The site on the mRNA interferase MqsR poses a problem of mixed chemistry. Its helices set hydrophobic side chains among acidic and basic ones, and the neighboring loops offer aromatic rings and exposed backbone. A binder has to cover the greasy patches without leaving nearby polar groups short of partners. The binder here is a nanobody, numbered sequentially along its chain, and all structures and binding effects described are computed, not measured.

Target sequence: MEKRTPHCKLLRIKALIETGKVRLTTSAVVGARQLGFTEREALDVVMSLTDLDFHKSMTTYADHTIWQDVYRPFTVHGDVYLKLTVIDGVLIVSFKER

Starting nanobody: QVQLQESGGGLVQPGGSLRLSCSASGSIKNFFSLGWYRQALGKQRELVANILPLGSTKYIDSVKGRFTISRDNAKNMVYLQMNSLKPEDTAVYFCNAKTLGTRRNRRGADYWGQGTQVTVSS

Co-folded model of the target and the binder:
């Protein structure tokens, strides 16, 4: 399923990062480093997102009750595709080159 | 549109200190980079320091250990504490803020203040 509105507000997403309730997937860590980002800098990209960067929200293939918010900002290292998912009060960040 | 206004410049003796302030007309929390540049007479503008949203900082080598950049998102302020000032630090100092790019503007927005003069003379 898809929708054109964010499932989770950026204010909450950024608060989860600020309180350390965040995890990058293994593929996000690898993908960020291949683009020239440290893990900290990848989170700095998320902290600077606005609604203008929002692309879509979609459910996971495996669980249609879990929504992922997709953002597509342009960074100094290029165009990136961010998937942001909140599960049990923890932000899960997926980060790859588009 | 964000406007940036610097303050805190002035004349100081070598070894002295100054604290520069940059006031933003709007929220600074969504900028990817906040920073200070300087331009000495007859030279190109150069980065002095910047700070990212989660607090990572970068300094040019000539100011490391003497200058400290900080930000206060609640007050929409960026600061540069300048200690152990030297005559070679004499320049106009500019506040800078950069956003991420979007589909409509891939380079993002790049905002500058008008500058504040710092003069270090013996």
């Amino acid at each position: 399923m898809e929708k054109r509105t964010p499932h989770c507000k950026l204010l909450r997403i950024k608060a989860l990062i600020e309180t350390g309730k965040v995890r990058l997937t293994t593929s996000a860590v690898v993908g960020a480093r291949q683009l020239g980002f440290t893990e900290r800098e990848a989170l700095d990209v998320v902290m600077s997102l606005t609604d203008l960067d929002f692309h879509k929200s979609m459910t996971t293939y495996a669980d249609h009750t879990i929504w992922q918010d997709v953002y597509r900002p342009f960074t100094v290292h290029g165009d990136v595709y961010l998937k942001l998912t909140v599960i049990d009060g923890v932000l899960i960040v997926s980060f790859k080159e588009r | 549109q964000v406007q940036l206004q610097e303050s805190g410049g002035g004349l100081v003796q070598p070894g002295g200190s100054l604290r520069l302030s940059c006031s933003a007309s709007g929220s600074i929390k969504n900028f990817f980079s906040l920073g200070w540049y300087r331009q000495a007479l007859g030279k190109q503008r150069e980065l002095v320091a910047n700070i990212l949203p989660l607090g990572s900082t970068k300094y040019i080598d000539s100011v490391k250990g003497r200058f400290t950049i900080s930000r206060d998102n609640a007050k929409n302020m960026v600061y540069l504490q300048m200690n152990s000032l030297k005559p070679e630090d004499t320049a106009v100092y500019f506040c800078n803020a950069k956003t991420l790019g979007t589909r409509r503007n891939r380079r993002g927005a790049d905002y500058w203040g008008q500058g504040t003069q710092v003069t270090v003379s013996s």

In the starting model, N30 of CDR1 hydrogen-bonds to target K14, and binder F32 lies across target D44, V45 and S48. CDR2 meets the same helix through binder L52, P53 and L54. In CDR3, L100 rests on target V45, S48 and T75, while G101 and R106 engage target F74. Each variant is compared with the baseline, the best design up to that point.

The L52H mutation in the binder's CDR2 is disfavored by the calculation. Histidine lies against target D44 just as leucine does, and binder R103 gains contact with target F74. These contacts do not explain the decline, though a polar ring may be costlier to bury here than leucine.

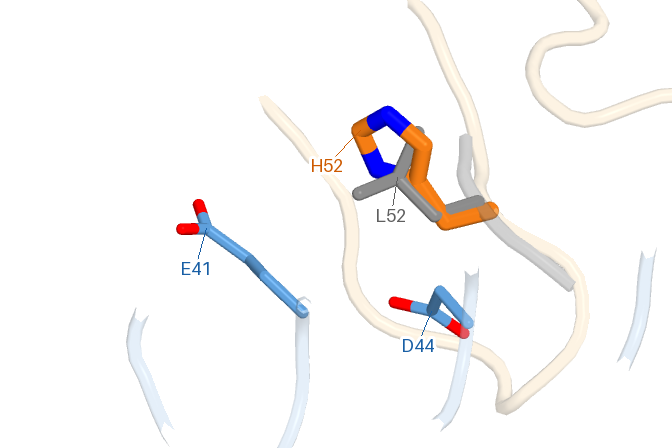
L52H beside target E41 and D44, with the old side chain in gray, the new one in orange and target residues in blue. Only one of the repeated predictions is pictured each time, with dashes for its possible hydrogen bonds; the text follows the consensus of the predictions, so the two can differ.

S56T, also in CDR2, is predicted to be helpful and becomes the baseline. Serine only grazes target R40, whereas threonine brushes both R40 and D44. The added methyl group may fill a little space at the edge of the interface while preserving the hydroxyl.

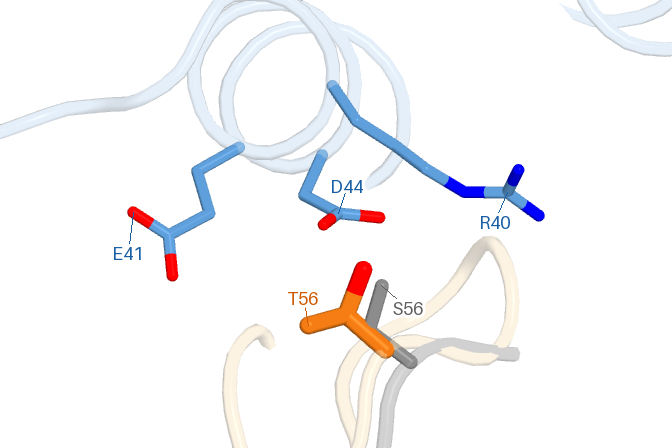
S56T with target R40, E41 and D44.

With L100F in CDR3, predicted affinity is much lower. The baseline leucine nestles among target V45, S48, P73 and T75, where helix meets loop, but the phenylalanine variant cannot be placed on the target with confidence. A rigid ring is probably too bulky for that niche.

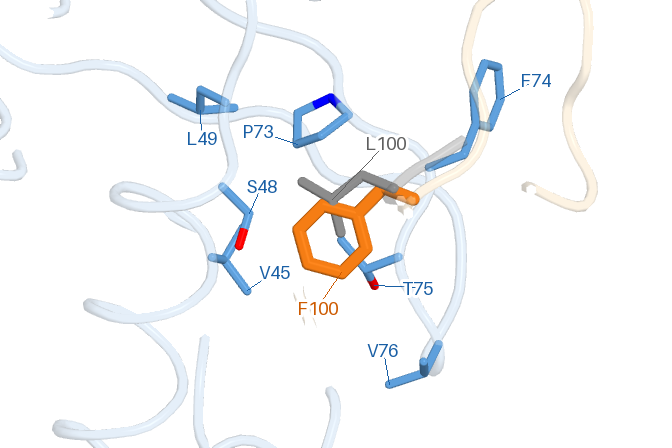
L100F among target V45, S48, P73, T75 and their neighbors.

The calculation strongly disfavors G101D. Aspartate retains glycine's main-chain hydrogen bond to the backbone of target F74 and adds side-chain contact with that residue. However, binder R106 loses both its contact with F74 and its salt bridge to target D79, and binder R103 takes them over. The rearrangement suggests that the loop has trouble accommodating a side chain here.

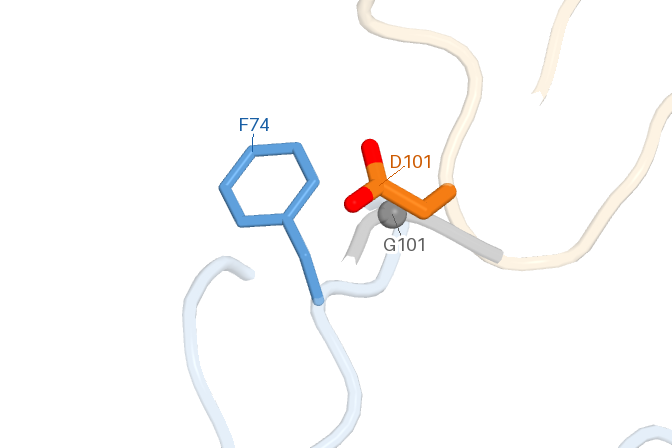
G101D next to target F74.

R106E in CDR3 is predicted to be harmless, with no gain that would change the baseline. Glutamate stays against target F74 but gives up arginine's salt bridge to target D79. On this background the ion pair seems to contribute little, perhaps because water competes for it.

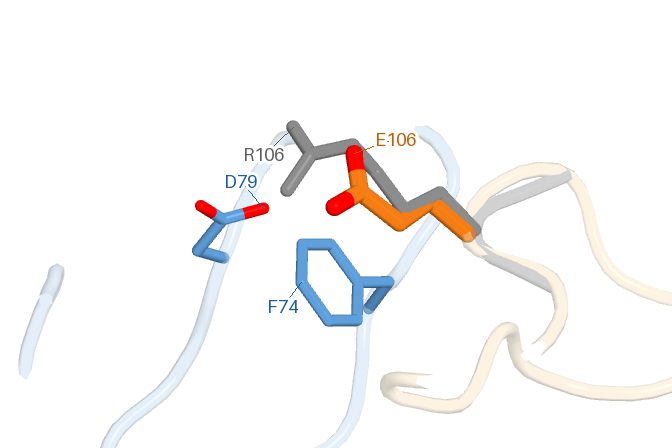
R106E with target F74 and D79.

T56H is predicted to be very harmful. Histidine keeps the glancing contact with target R40 but loses the one with D44, while binder R103 settles against target F74. So small a change in contacts hardly accounts for the penalty, although this edge may suit a compact side chain better than a ring.

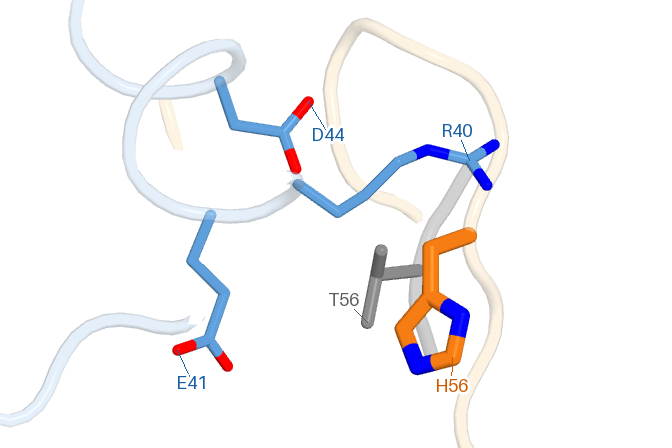
T56H near target R40, E41 and D44.

Predicted affinity is higher with A109E in CDR3, and the mutation joins S56T in the baseline. Neither alanine nor glutamate makes a lasting contact with the target, so any effect is presumably indirect. An acid might offset the charge of this arginine-rich loop or influence its shape.

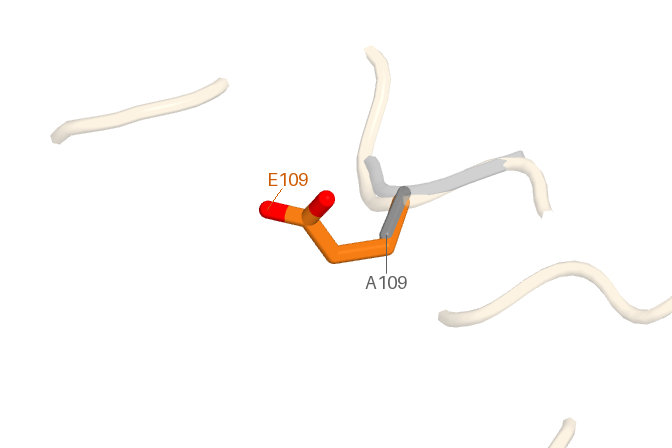
A109E, with no target residue close enough to be drawn.

Repeated on the baseline that now contains E109, R106E is disfavored by the calculation. Again the contact with target F74 survives and the salt bridge to D79 goes. Even removing a positive charge from the vicinity of target R98 does not compensate. The same mutation was neutral earlier, so its cost appears to depend on the rest of the loop, possibly on its net charge.

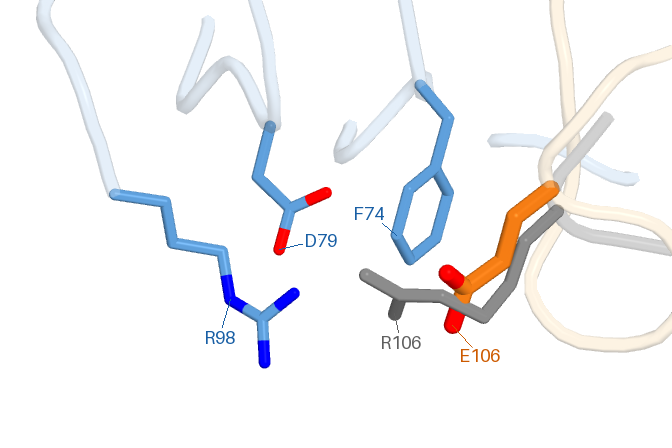
R106E with target F74, D79 and R98.

F31H in CDR1 brings a large drop in predicted affinity. Phenylalanine makes only light contact with target S48, yet the histidine variant has no reliable binding pose. The lost contact seems too slight to be the cause, and F31 may instead support the conformation of the binder's own loops.

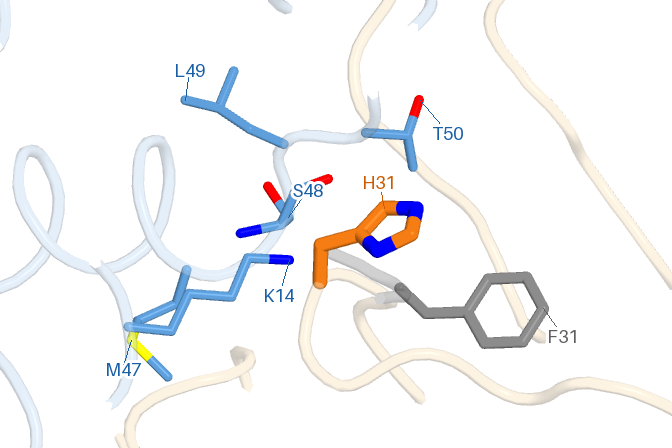
F31H, laid onto the earlier design's pose, near target K14, M47, S48, L49 and T50.

The calculation favors T102N in CDR3, which is carried into the baseline. Asparagine sits against target L52, as threonine does, and the differences appear in its neighbors. Binder R103 now rests on target L52 and hydrogen-bonds to the backbone of target L52 and F54, while binder L100 loses contact with target P73. Asparagine may allow a loop conformation that fits this part of the surface better.

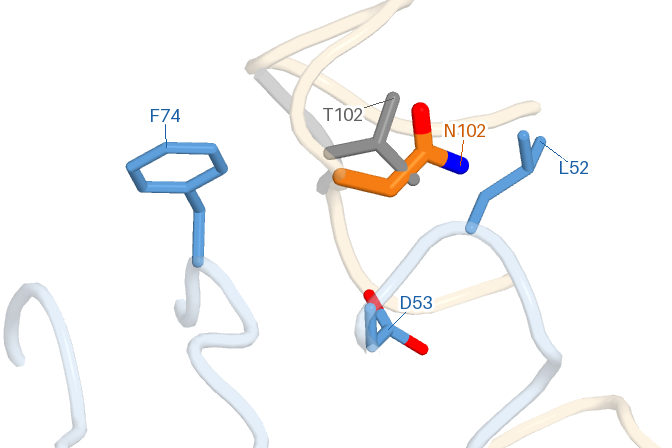
T102N with target L52, D53 and F74.

R103Y leaves predicted affinity about the same, and arginine stays. Tyrosine gives up the packing against target L52 and the hydrogen bonds to the target backbone, and merely skims F74. Those arginine contacts therefore look dispensable, which cautions against crediting them with the whole benefit of T102N.

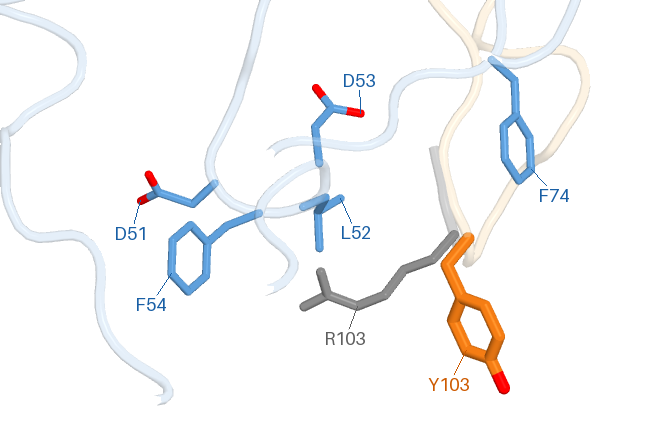
R103Y with target D51, L52, D53, F54 and F74.

L54Y in CDR2 is predicted to be harmful. Leucine fits against target I17, L43, D44 and M47, and its backbone hydrogen-bonds to R40 and D44. Tyrosine covers the same residues and leans on R40, but loses the backbone bond to it. Binder G55 and T56 gain hydrogen bonds to D44, without rescuing the variant. The larger, more polar side chain probably fits this hydrophobic patch less well and shifts the loop.

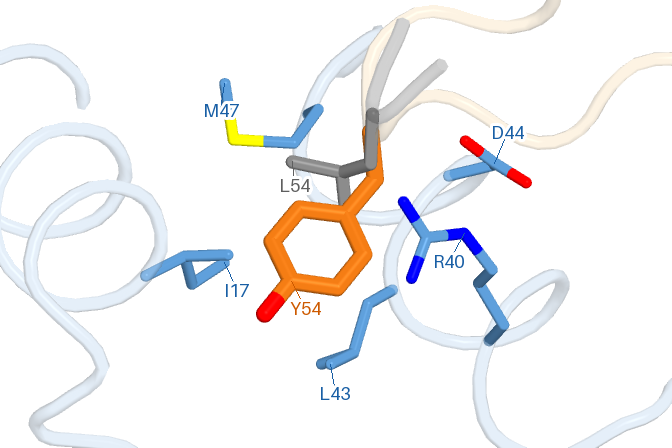
L54Y against target I17, R40, L43, D44 and M47.

N102F is strongly disfavored by the calculation. Phenylalanine still contacts target L52, a seemingly natural hydrophobic partner, but binder R103 loses its hold on target L52 and F54. Since R103Y sheds those contacts at little cost, the likelier problem is that the ring disturbs the loop more broadly.

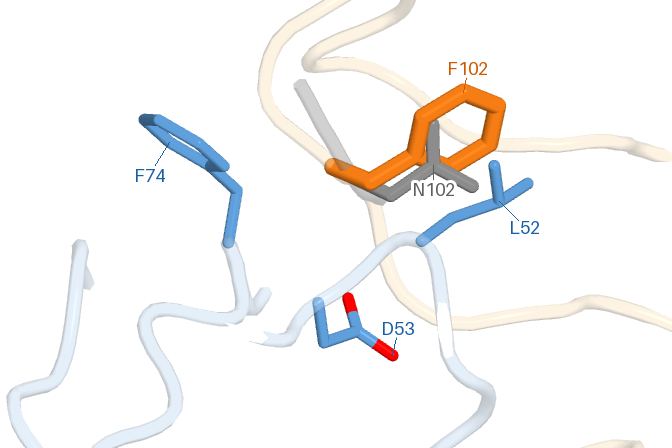
N102F beside target L52, D53 and F74.

For N102R, predicted affinity is also far lower. Arginine only brushes target L52 and F74, and binder R103 again leaves target L52 and F54, this time moving onto F74. An aromatic and a charged residue both do poorly where threonine and asparagine fit, which points to size as the shared difficulty.

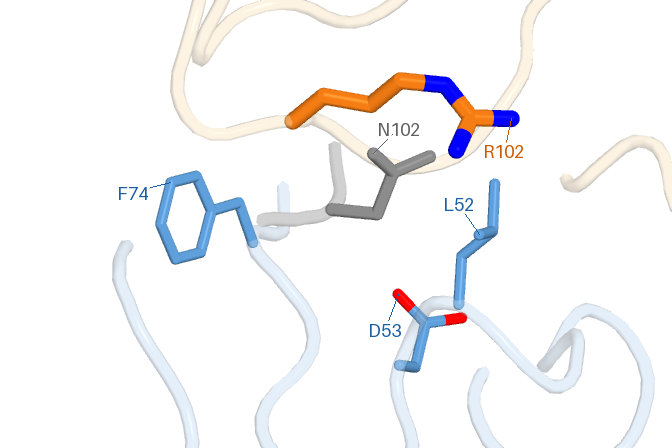
N102R beside target L52, D53 and F74.

F32M in CDR1 is predicted to be harmless but no improvement, so phenylalanine is kept. Methionine covers the same target residues, D44, V45 and S48, and binder L100 regains contact with target P73. This position appears to need hydrophobic bulk, with no special requirement for a ring.

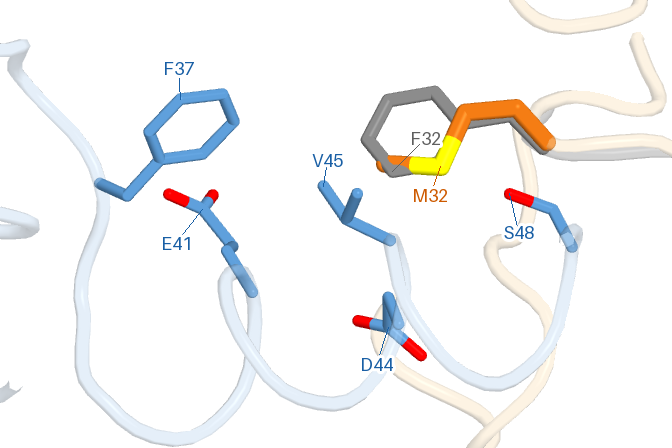
F32M with target F37, E41, D44, V45 and S48.

The L54E mutation is predicted to be severely harmful. Leucine's fit against target I17, L43, D44 and M47 gives way to a complex that cannot be modelled with confidence. Glutamate would put a charge on a hydrophobic patch and next to acidic D44, and nearby R40 apparently cannot make up for it. Together with L54Y, this suggests a preference for a moderately sized aliphatic residue.

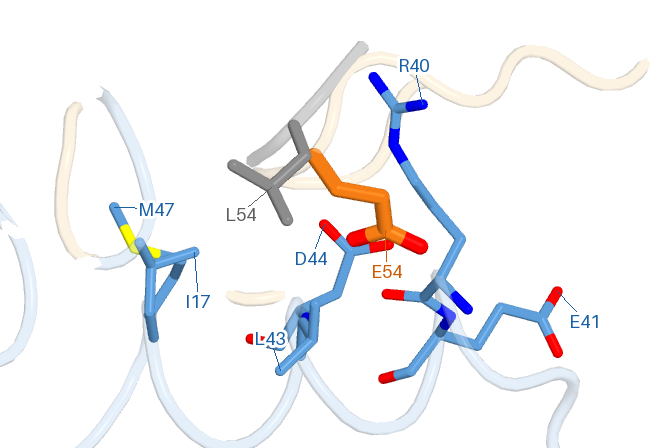
L54E, laid onto the earlier design's pose, among target I17, R40, E41, L43, D44 and M47.

Predicted affinity is lower with R106L. Leucine maintains contact with target F74 but cannot form the salt bridge to D79. Both replacements tested with E109 present lose that bridge and fare worse, suggesting that the positive charge has value on this background.

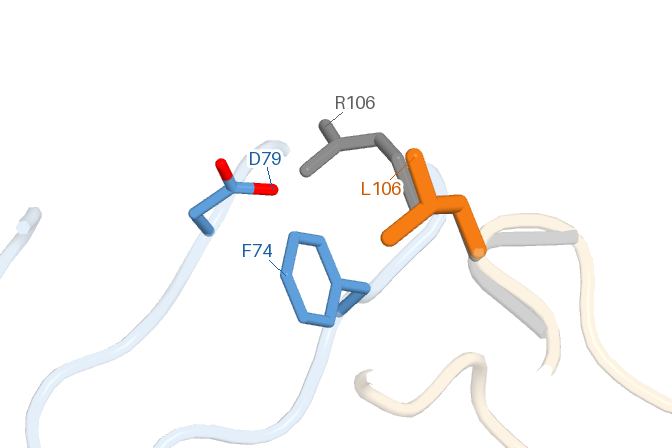
R106L with target F74 and D79.

The calculation disfavors F32R. Although target E41 and D44 are close by, arginine pairs with neither. It gives up phenylalanine's packing across target D44, V45 and S48 and just reaches S48 and V76, while binder L100 picks up target L49. Given that methionine is tolerated, the likely cost is lost nonpolar cover on the helix.

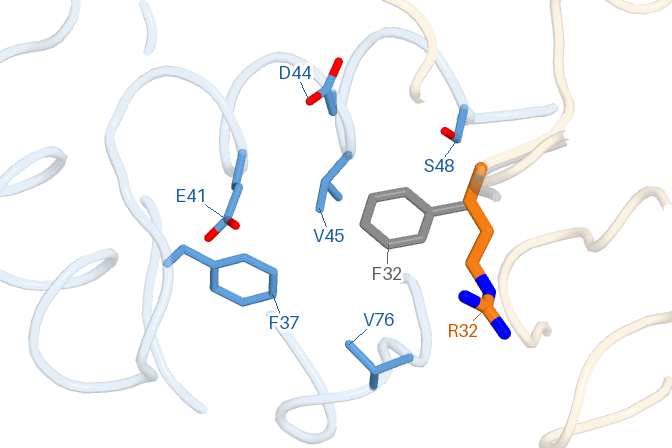
F32R with target E41, D44, V45, S48 and V76.

G101S makes predicted affinity much lower. Like aspartate, serine preserves the backbone hydrogen bond to target F74 and adds contact with it, yet the loop shifts, and binder R103 detaches from target L52 and F54. Because even a small neutral side chain is costly, the position probably needs glycine's backbone freedom or its lack of bulk.

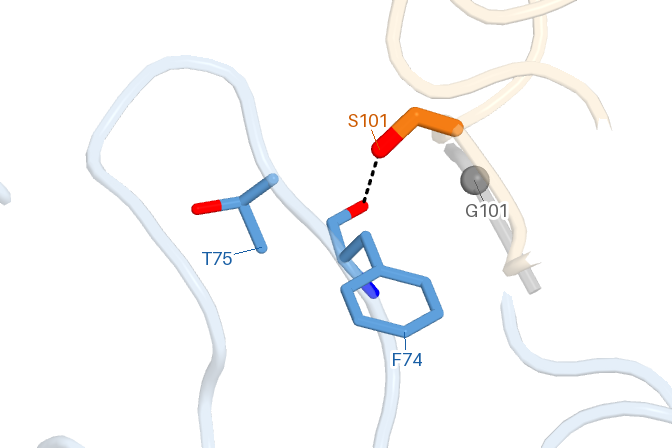
G101S next to target F74 and T75.

The best design overall carries S56T, T102N and A109E. Its predicted affinity is much higher than that of the starting nanobody, and its interface is modelled with confidence.

Final nanobody: QVQLQESGGGLVQPGGSLRLSCSASGSIKNFFSLGWYRQALGKQRELVANILPLGTTKYIDSVKGRFTISRDNAKNMVYLQMNSLKPEDTAVYFCNAKTLGNRRNRRGEDYWGQGTQVTVSS

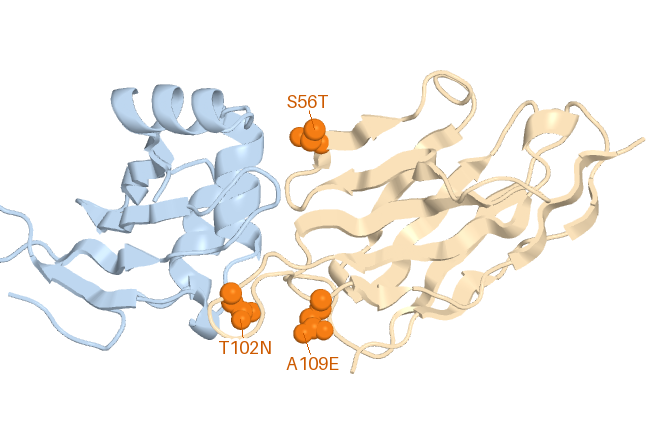
The whole final complex, with the target in pale blue, the binder in pale orange and the side chains that differ from the start as orange spheres.

For this target, the predictions favor a binder built around well-fitted hydrophobic side chains. These are leucine at 54 against target I17, L43 and M47, phenylalanine or methionine at 32 across target D44, V45 and S48, and leucine at 100 between the helix and target T75. Binder L52 and F31 are both preferred to histidine. Glycine at 101 pairs with the backbone of target F74, and compact polar residues suit the flanks, with threonine at 56 and asparagine at 102.

Among charged residues, the predictions favor glutamate at 109, away from the target, and alongside it arginine at 106 to reach target D79. Position 103 accepts arginine or tyrosine. The final model also has binder N30 bonded to target K14, P53 against target D44 and M47, K58 paired with target E41 and R104 against target L52, though none of these positions was varied. The changes to avoid, by these calculations, are arginine at 32, an acid at 54, rings at 54, 56 or 100, large residues at 102 and a side chain at 101.